Student: A tryptophan beside a proline stands out in one loop of this site. It belongs to our target, a Rhodocyclales protein with a proteinase inhibitor I42 chagasin domain: MAMKRWFVVLGLASLLNGCAPSLFPVEMPVTASLSDSGGTASLIPYQPLVVRLPTNPSTGYVWSYTVTGDDVLRLDTVTGEAPAPDGMVGVPGLEVWSFRAQGTGRAVLTYIYARPWEKNTLPAKIFTLTVVVSPAR

The starting nanobody is: EVQLVESGGGLVQAGGSLRLSCAASGSITLDGVNRWYRQAPGKQRELVASINWDDSTIYVDSVKGRFTISRDNAENTLYLQMNSLKPEDTAVYYCWDYSYGDGPGDYWGQGTQVTVSS

Here is the predicted structure of the unmutated complex.
């Protein structure tokens, strides 16, 4: 009887109506890396955005960023520092910037990879990402 | 010998304030990129705040508006002013410096415990 199988699924869904967490992971994270520079990330409210940038602190380069435009991103965490010290000299680790969309609108992330003591030089890397947060359909 | 030494941690009630200091010794100059990290039990070490060479600042959302990173080049000291503390701010706080030094590398302090009671 199809009713039984549907009943089990519906029963679980109805228990979660207060927070709708159950549709899943409601939104899959949008992930961006250096190769996405100059592009656009399209998000809906509360959708995660994860920016993964290679970093090698042994070289003197560090990432800094600015956000311009609408207040549509919340920075939740930055993790994934340099590789373990036991032999990863010169090999890039990852710096993982986790954001969450809020509201609706448009912002631009700009990341600059530079050595702090080398003033008046071009950055080694620039990463830009346009972020558009639109209502869920 | 180059060292970063944190101080100012301790036990404080929720809603209270603490000021962390990180004194740099040796050839370290705190005029590049400096950061505060924290690590709660069972969690990864995470960024709290960063200050860049042009004094621009970055904060994670959970501390924005409550914490202020600053530094004083004359005192060679990095600070974290922590206001409106919450129990979830309980962690070991680490200062971090990316220094030119005599070679590539970054430097970590040993950490200072901050405990916020409810």
């Amino acid at each position: 009887m199809a009713m039984k199988r549907w009943f089990v699924v519906l029963g679980l869904a109805s228990l979660l109506n207060g927070c709708a967490p159950s549709l899943f992971p409601v939104e899959m994270p949008v992930t961006a890396s250096l190769s996405d520079s100059g592009g656009t990330a399209s998000l809906i409210p509360y959708q995660p955005l994860v920016v993964r940038l290679p970093t090698n602190p042994s070289t003197g380069y560090v990432w800094s960023y600015t956000v311009t435009g609408d207040d549509v991103l919340r920075l939740d965490t930055v993790t994934g520092e340099a590789p373990a010290p036991d032999g990863m000299v010169g090999v890039p680790g990852l710096e993982v910037w986790s954001f969450r969309a809020q509201g609706t609108g448009r912002a631009v992330l700009t990341y600059i990879y530079a050595r702090p003591w080398e003033k008046n030089t071009l950055p080694a890397k620039i990463f830009t990402l346009t972020v558009v947060v639109s209502p869920a359909r | 010998e180059v060292q970063l030494v944190e101080s100012g941690g301790g036990l404080v009630q929720a809603g209270g304030s603490l000021r962390l200091s990180c004194a740099a010794s040796g050839s370290i100059t705190l005029d590049g990129v400096n950061r505060w990290y924290r690590q709660a039990p069972g969690k990864q070490r995470e960024l709290v705040a960063s200050i860049n060479w042009d004094d621009s600042t970055i904060y994670v959302d959970s501390v924005k508006g409550r914490f202020t990173i600053s530094r004083d080049n004359a005192e060679n000291t990095l600070y974290l002013q922590m206001n409106s503390l919450k129990p979830e701010d309980t962690a070991v706080y680490y200062c971090w410096d990316y220094s030119y030094g005599d070679g590539p590398g970054d430097y970590w302090g040993q950490g200072t415990q901050v405990t916020v009671s409810s």

Tutor: The structures and binding effects here are all computed, with no experimental measurements. Numbering runs sequentially along each chain, without an antibody scheme. Substitutions are in the binder, and each mutant is compared with the parent, the best design so far.

Student: Say what p.Arg35Lys + p.Tyr100Trp does to the interaction.

Tutor: It is predicted to loosen it greatly. In the parent, CDR1's Arg35 forms a salt bridge with target Glu95 and hydrogen-bonds to target Trp63's backbone, while CDR3's Tyr100 rests on target Trp117. The mutant has no reliable pose, and either substitution could be responsible.

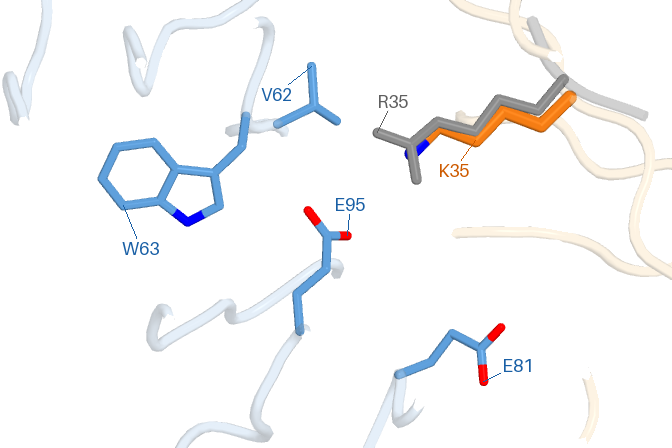
p.Arg35Lys near Trp63 and Glu95, with the old side chain gray, the new one orange and target residues blue. Here and below, any dashes link polar atoms that lie close in one sampled model; a bond that most other predictions lack is treated as absent in the text.

Student: Should I expect p.Val33Lys to leave binding intact, or change it?

Tutor: Expect a change, much for the worse. CDR1's Val33 nestles against target Val62 and Pro116. With lysine, no convincing pose emerges, probably because a long, charged chain suits that nonpolar patch poorly.

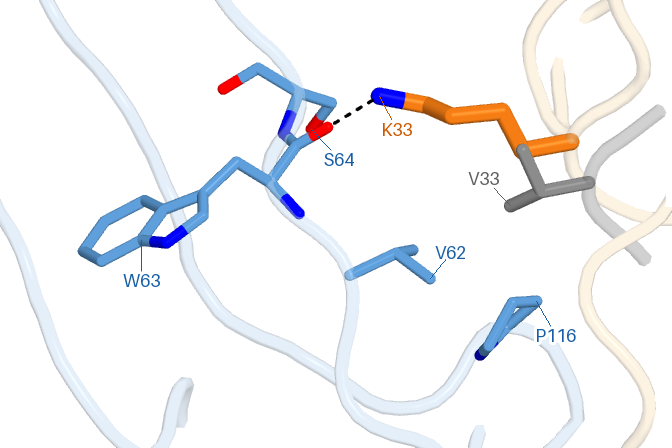
p.Val33Lys near target Val62 and Pro116.

Student: I was wondering whether p.Gly32Leu + p.Pro104Val makes a weaker binder.

Tutor: Yes, weaker in the prediction, with an uncertain pose. CDR1's Gly32 only grazes target Pro116, and CDR3's Pro104 target Ser58 and Thr59. Such faint contacts explain little, though replacing glycine or proline can reshape a loop.

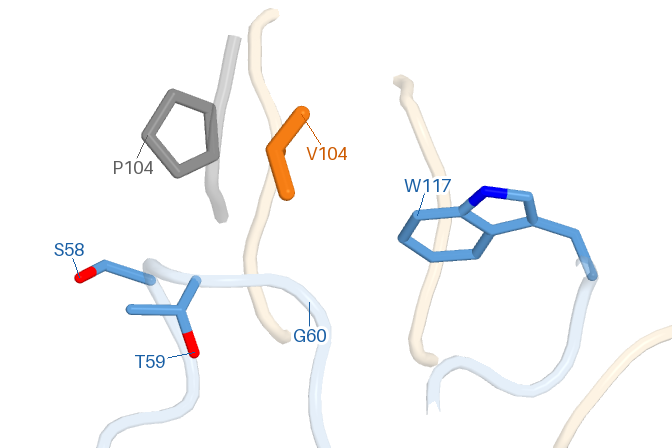
p.Pro104Val near target Ser58 and Thr59.

Student: What does p.Trp53Tyr do?

Tutor: Nothing notable; the modelled interaction holds. Either ring at this CDR2 position lies against target Pro116, so the smaller aromatic seems sufficient.

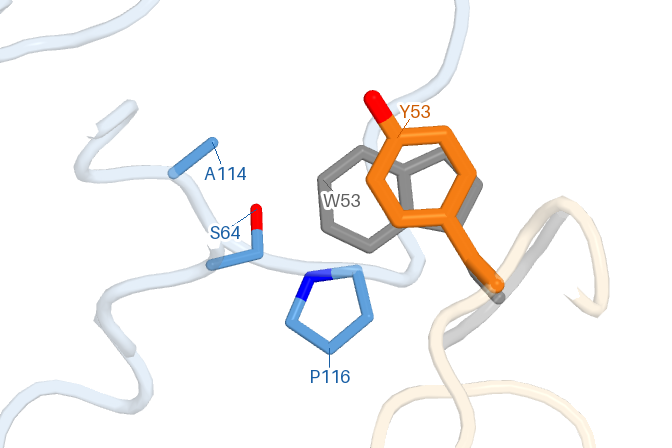
p.Trp53Tyr near target Pro116.

Student: Does p.Trp53His + p.Gly105Gln leave binding intact?

Tutor: Intact, as predicted. Histidine keeps the contact with target Pro116 and adds a hydrogen bond to target Lys119, without a net gain. CDR3's Gly105 brushes target Pro57 and Ser58, and glutamine brushes only Pro57.

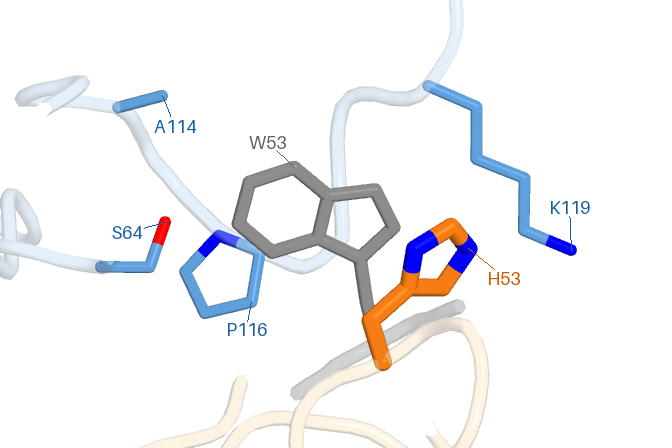
p.Trp53His near target Pro116 and Lys119.

Student: Might p.Ile58Leu make a weaker binder?

Tutor: Not weaker, just equivalent in the model. CDR2's Ile58 sits against target Tyr65 and Trp97. Leucine, similarly hydrophobic, keeps both and also reaches target Leu75.

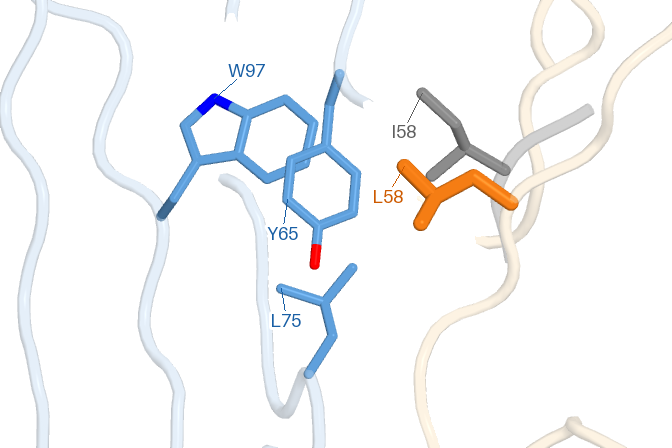
p.Ile58Leu near target Tyr65, Leu75 and Trp97.

Student: Say what p.Ile58Glu does.

Tutor: It sharply loosens the predicted interaction, leaving no dependable pose. Burying a carboxylate against those two aromatic rings would probably cost it water without supplying a charged partner.

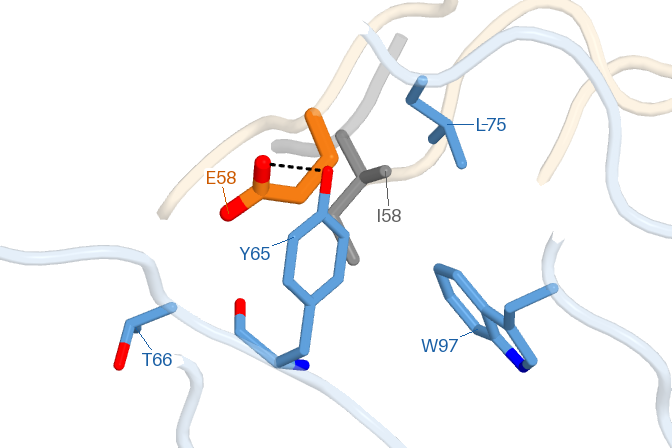
p.Ile58Glu near target Tyr65 and Trp97.

Student: Should I expect p.Arg35Val + p.Tyr98Gln to change binding?

Tutor: Expect it to be far worse. Valine cannot make Arg35's polar contacts. CDR3's Tyr98 hydrogen-bonds to the backbone of target Pro57 and Gly60 and leans on target Val62 and Trp117. The mutant has no trustworthy pose, and the two effects cannot be separated.

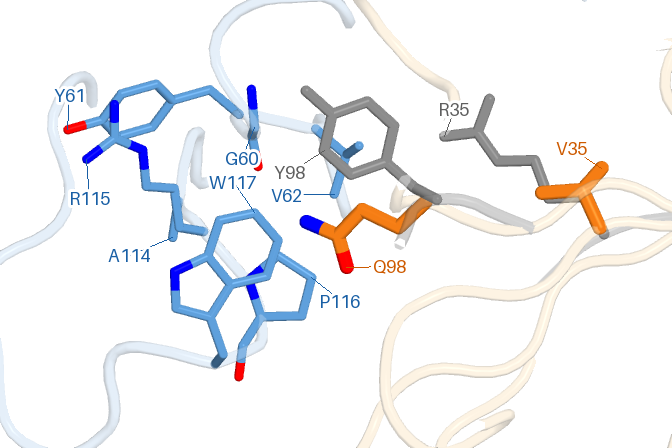
p.Arg35Val + p.Tyr98Gln laid onto the parent's pose, near target Gly60, Val62 and Trp117.

Student: I wonder whether p.Arg35Asn alone weakens the binder.

Tutor: Yes, it is predicted to be much weaker, again without a settled pose. This isolates position 35. Asparagine is polar but short and neutral, which suggests that reaching target Glu95 and Trp63 takes arginine's length and charge.

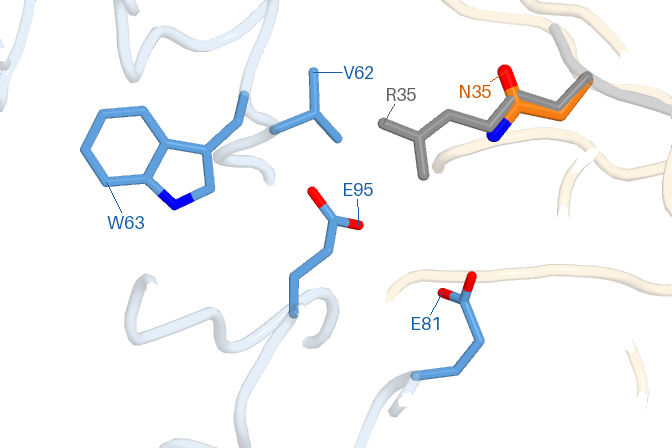
p.Arg35Asn laid onto the parent's pose, near target Trp63 and Glu95.

Student: What does p.Trp96Phe do to the interaction?

Tutor: Nothing notable is predicted. CDR3's Trp96 touches target Val62, whereas phenylalanine makes no lasting contact. The pose shifts and binder Tyr98 stops packing against target Gly60, apparently at little cost.

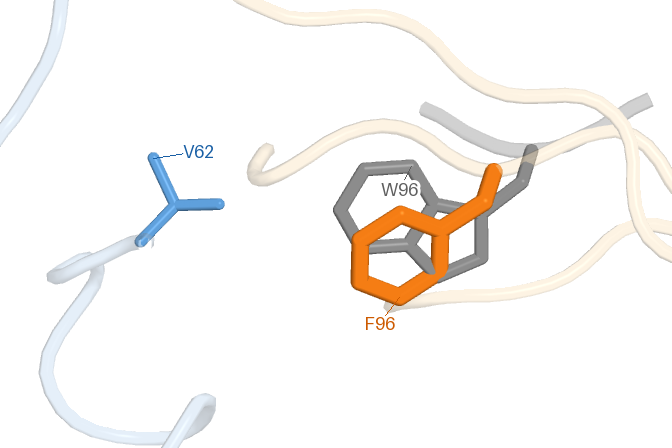
p.Trp96Phe near target Val62.

Student: Will p.Val33Trp + p.Gly105Leu leave binding intact, or change it?

Tutor: The prediction is a large change for the worse, with no credible pose. Tryptophan may overcrowd Val33's place against target Val62 and Pro116, but leucine near target Pro57 could also contribute.

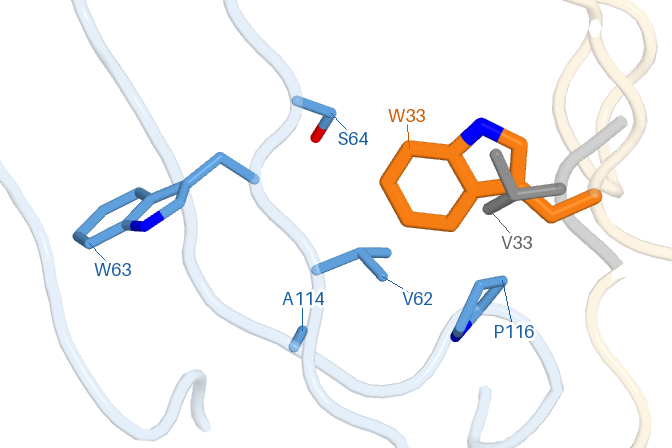
p.Val33Trp near target Val62 and Pro116.

Student: Could you tell me if p.Ser99Arg + p.Tyr100Arg makes a weaker binder?

Tutor: Much stronger, in fact, by prediction, and it becomes the parent. In CDR3, Ser99 only skims target Trp117, whereas Arg99 settles against target Ser58. Arg100 takes over tyrosine's contact with Trp117, and binder Tyr98 stops packing against target Gly60. Arginine can lie favorably against an aromatic ring, but neither substitution can be credited separately.

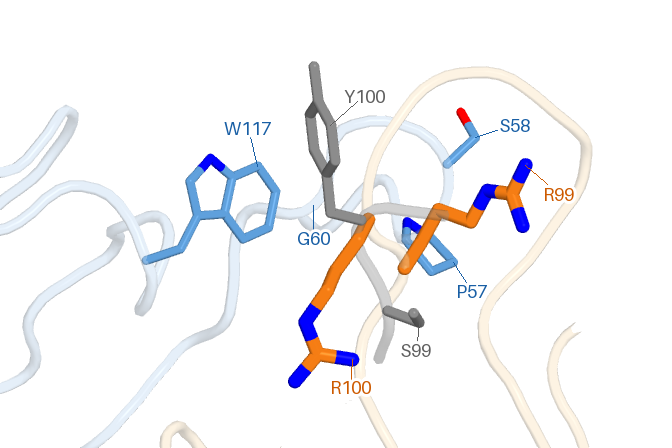
p.Ser99Arg + p.Tyr100Arg near target Ser58 and Trp117.

Student: Say what p.Tyr98Trp does.

Tutor: It loosens the modelled interaction. Tyr98 now touches target Val62, Pro116 and Trp117. Tryptophan trades Val62 for target Pro57 and Gly60, hydrogen-bonding to Gly60's backbone. However, binder Trp96 loses target Val62 and Arg99 loses target Ser58, so the bigger ring may displace its neighbors.

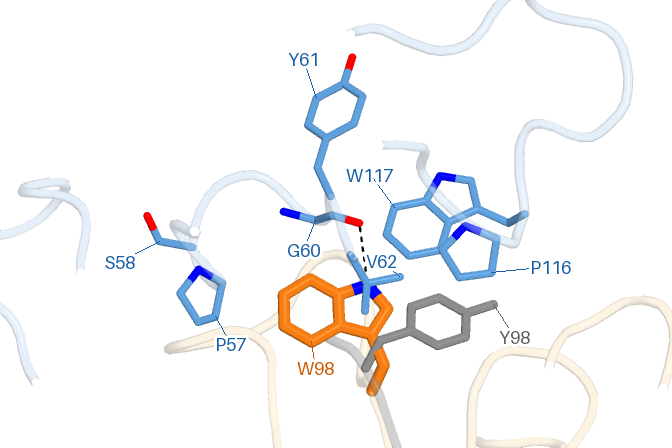
p.Tyr98Trp near target Pro57, Gly60, Val62 and Trp117.

Student: Should I expect p.Tyr98Asn to leave binding intact?

Tutor: Expect a change for the better; this is the new parent. Asparagine gives up target Pro116 and Trp117, keeps Val62 and hydrogen-bonds to Gly60's backbone. Binder Arg99 moves from target Ser58 to Trp117, which Arg100 leaves, and binder Trp53 loses target Ser64. Tryptophan also bonds to Gly60, so the advantage may lie in doing so with less bulk.

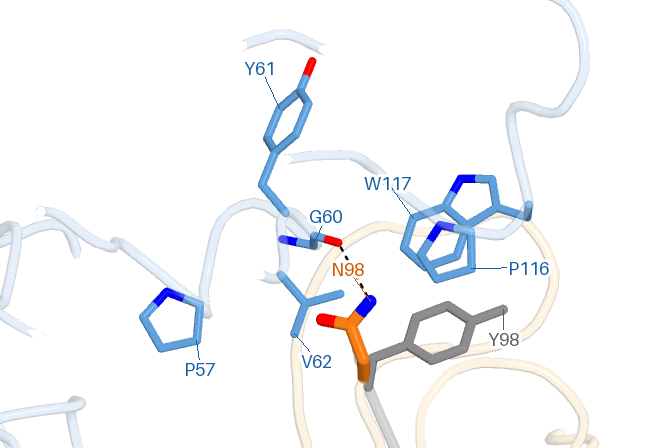
p.Tyr98Asn near target Gly60, Val62 and Trp117.

Student: I was wondering if p.Arg35Met + p.Pro104Val weakens it.

Tutor: Yes, predicted binding is far weaker, and the pose is unresolved. Methionine is long but cannot form a salt bridge with target Glu95. Binder Pro104 now rests on target Thr59 and Trp117, so replacing it could hurt too.

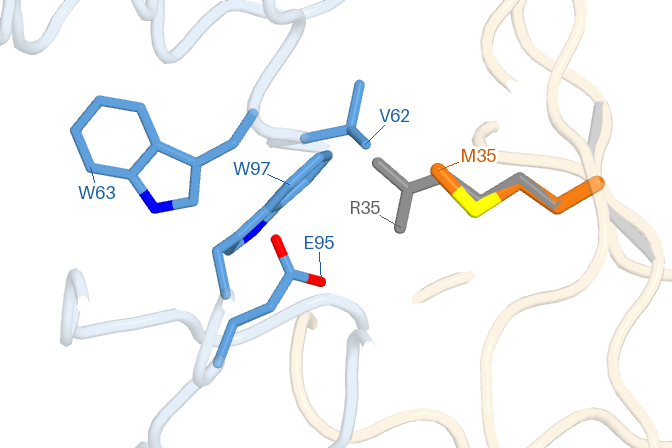
p.Arg35Met laid onto the parent's pose, near target Trp63 and Glu95.

Student: What does p.Ile58Val + p.Trp96Phe do?

Tutor: The computed interaction holds. Valine keeps target Tyr65 and Trp97, while phenylalanine again loses target Val62. Binder Asn52 gains a hydrogen bond to target Tyr65's backbone, Trp53 regains target Ser64, and framework Val60 loses target Asp76. The parent stays.

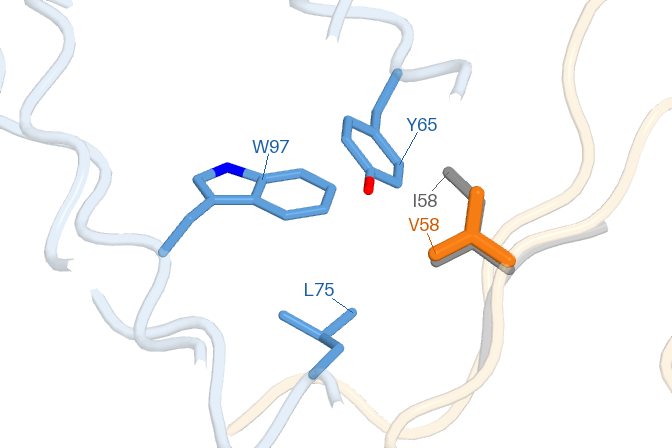
p.Ile58Val near target Tyr65 and Trp97.

Student: Should p.Thr29Ser change binding?

Tutor: It is expected to leave it intact. Neither residue at this CDR1 position makes a persistent contact with the target.

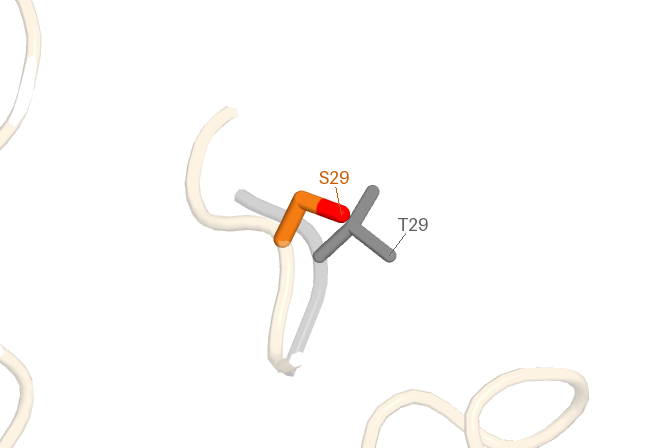
p.Thr29Ser, with no target residue close enough to draw.

Student: Might p.Asn98Asp make a weaker binder?

Tutor: Yes, far weaker in the prediction. Aspartate still touches target Val62 but loses the hydrogen bond to target Gly60. The shapes are nearly identical, but a carboxylate cannot donate to a backbone carbonyl, and its charge is probably costly beside valine.

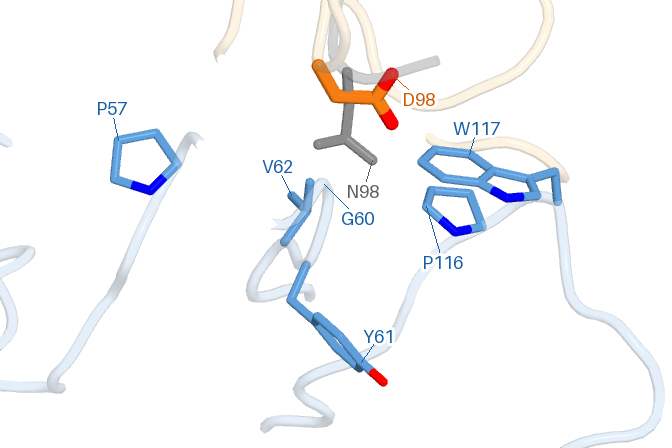
p.Asn98Asp near target Gly60 and Val62.

Student: Which design is best overall?

Tutor: The one carrying p.Tyr98Asn + p.Ser99Arg + p.Tyr100Arg, predicted to bind far better than the start, with a confidently modelled interface: EVQLVESGGGLVQAGGSLRLSCAASGSITLDGVNRWYRQAPGKQRELVASINWDDSTIYVDSVKGRFTISRDNAENTLYLQMNSLKPEDTAVYYCWDNRRGDGPGDYWGQGTQVTVSS

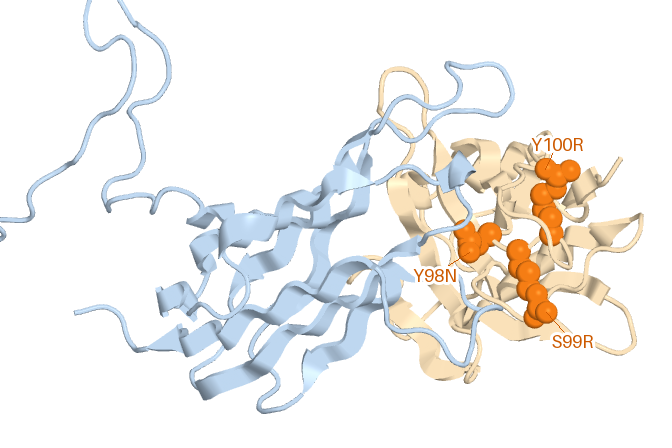
The final complex, with the target pale blue, the binder pale orange and the changed side chains as orange spheres.

Student: So what does this target want from a binder?

Tutor: The predictions favor arginine at binder position 35, facing target Glu95 and Trp63, and hydrophobic side chains of modest size at 33, against target Val62, and 58, against target Tyr65 and Trp97. In CDR3 they favor a small, neutral hydrogen-bond donor at 98 for target Gly60, followed by the arginine pair near target Trp117.

The framework contributes too, though it goes untested. Binder Leu47 and Asp61 form backbone hydrogen bonds with target Val78 and Leu75, and Asp61 makes a salt bridge with target Arg74.

Binder positions 53 and 96 tolerate the other aromatics tried. The predictions argue against replacing Arg35, putting lysine at 33 or glutamate at 58, and placing extra bulk or negative charge at 98.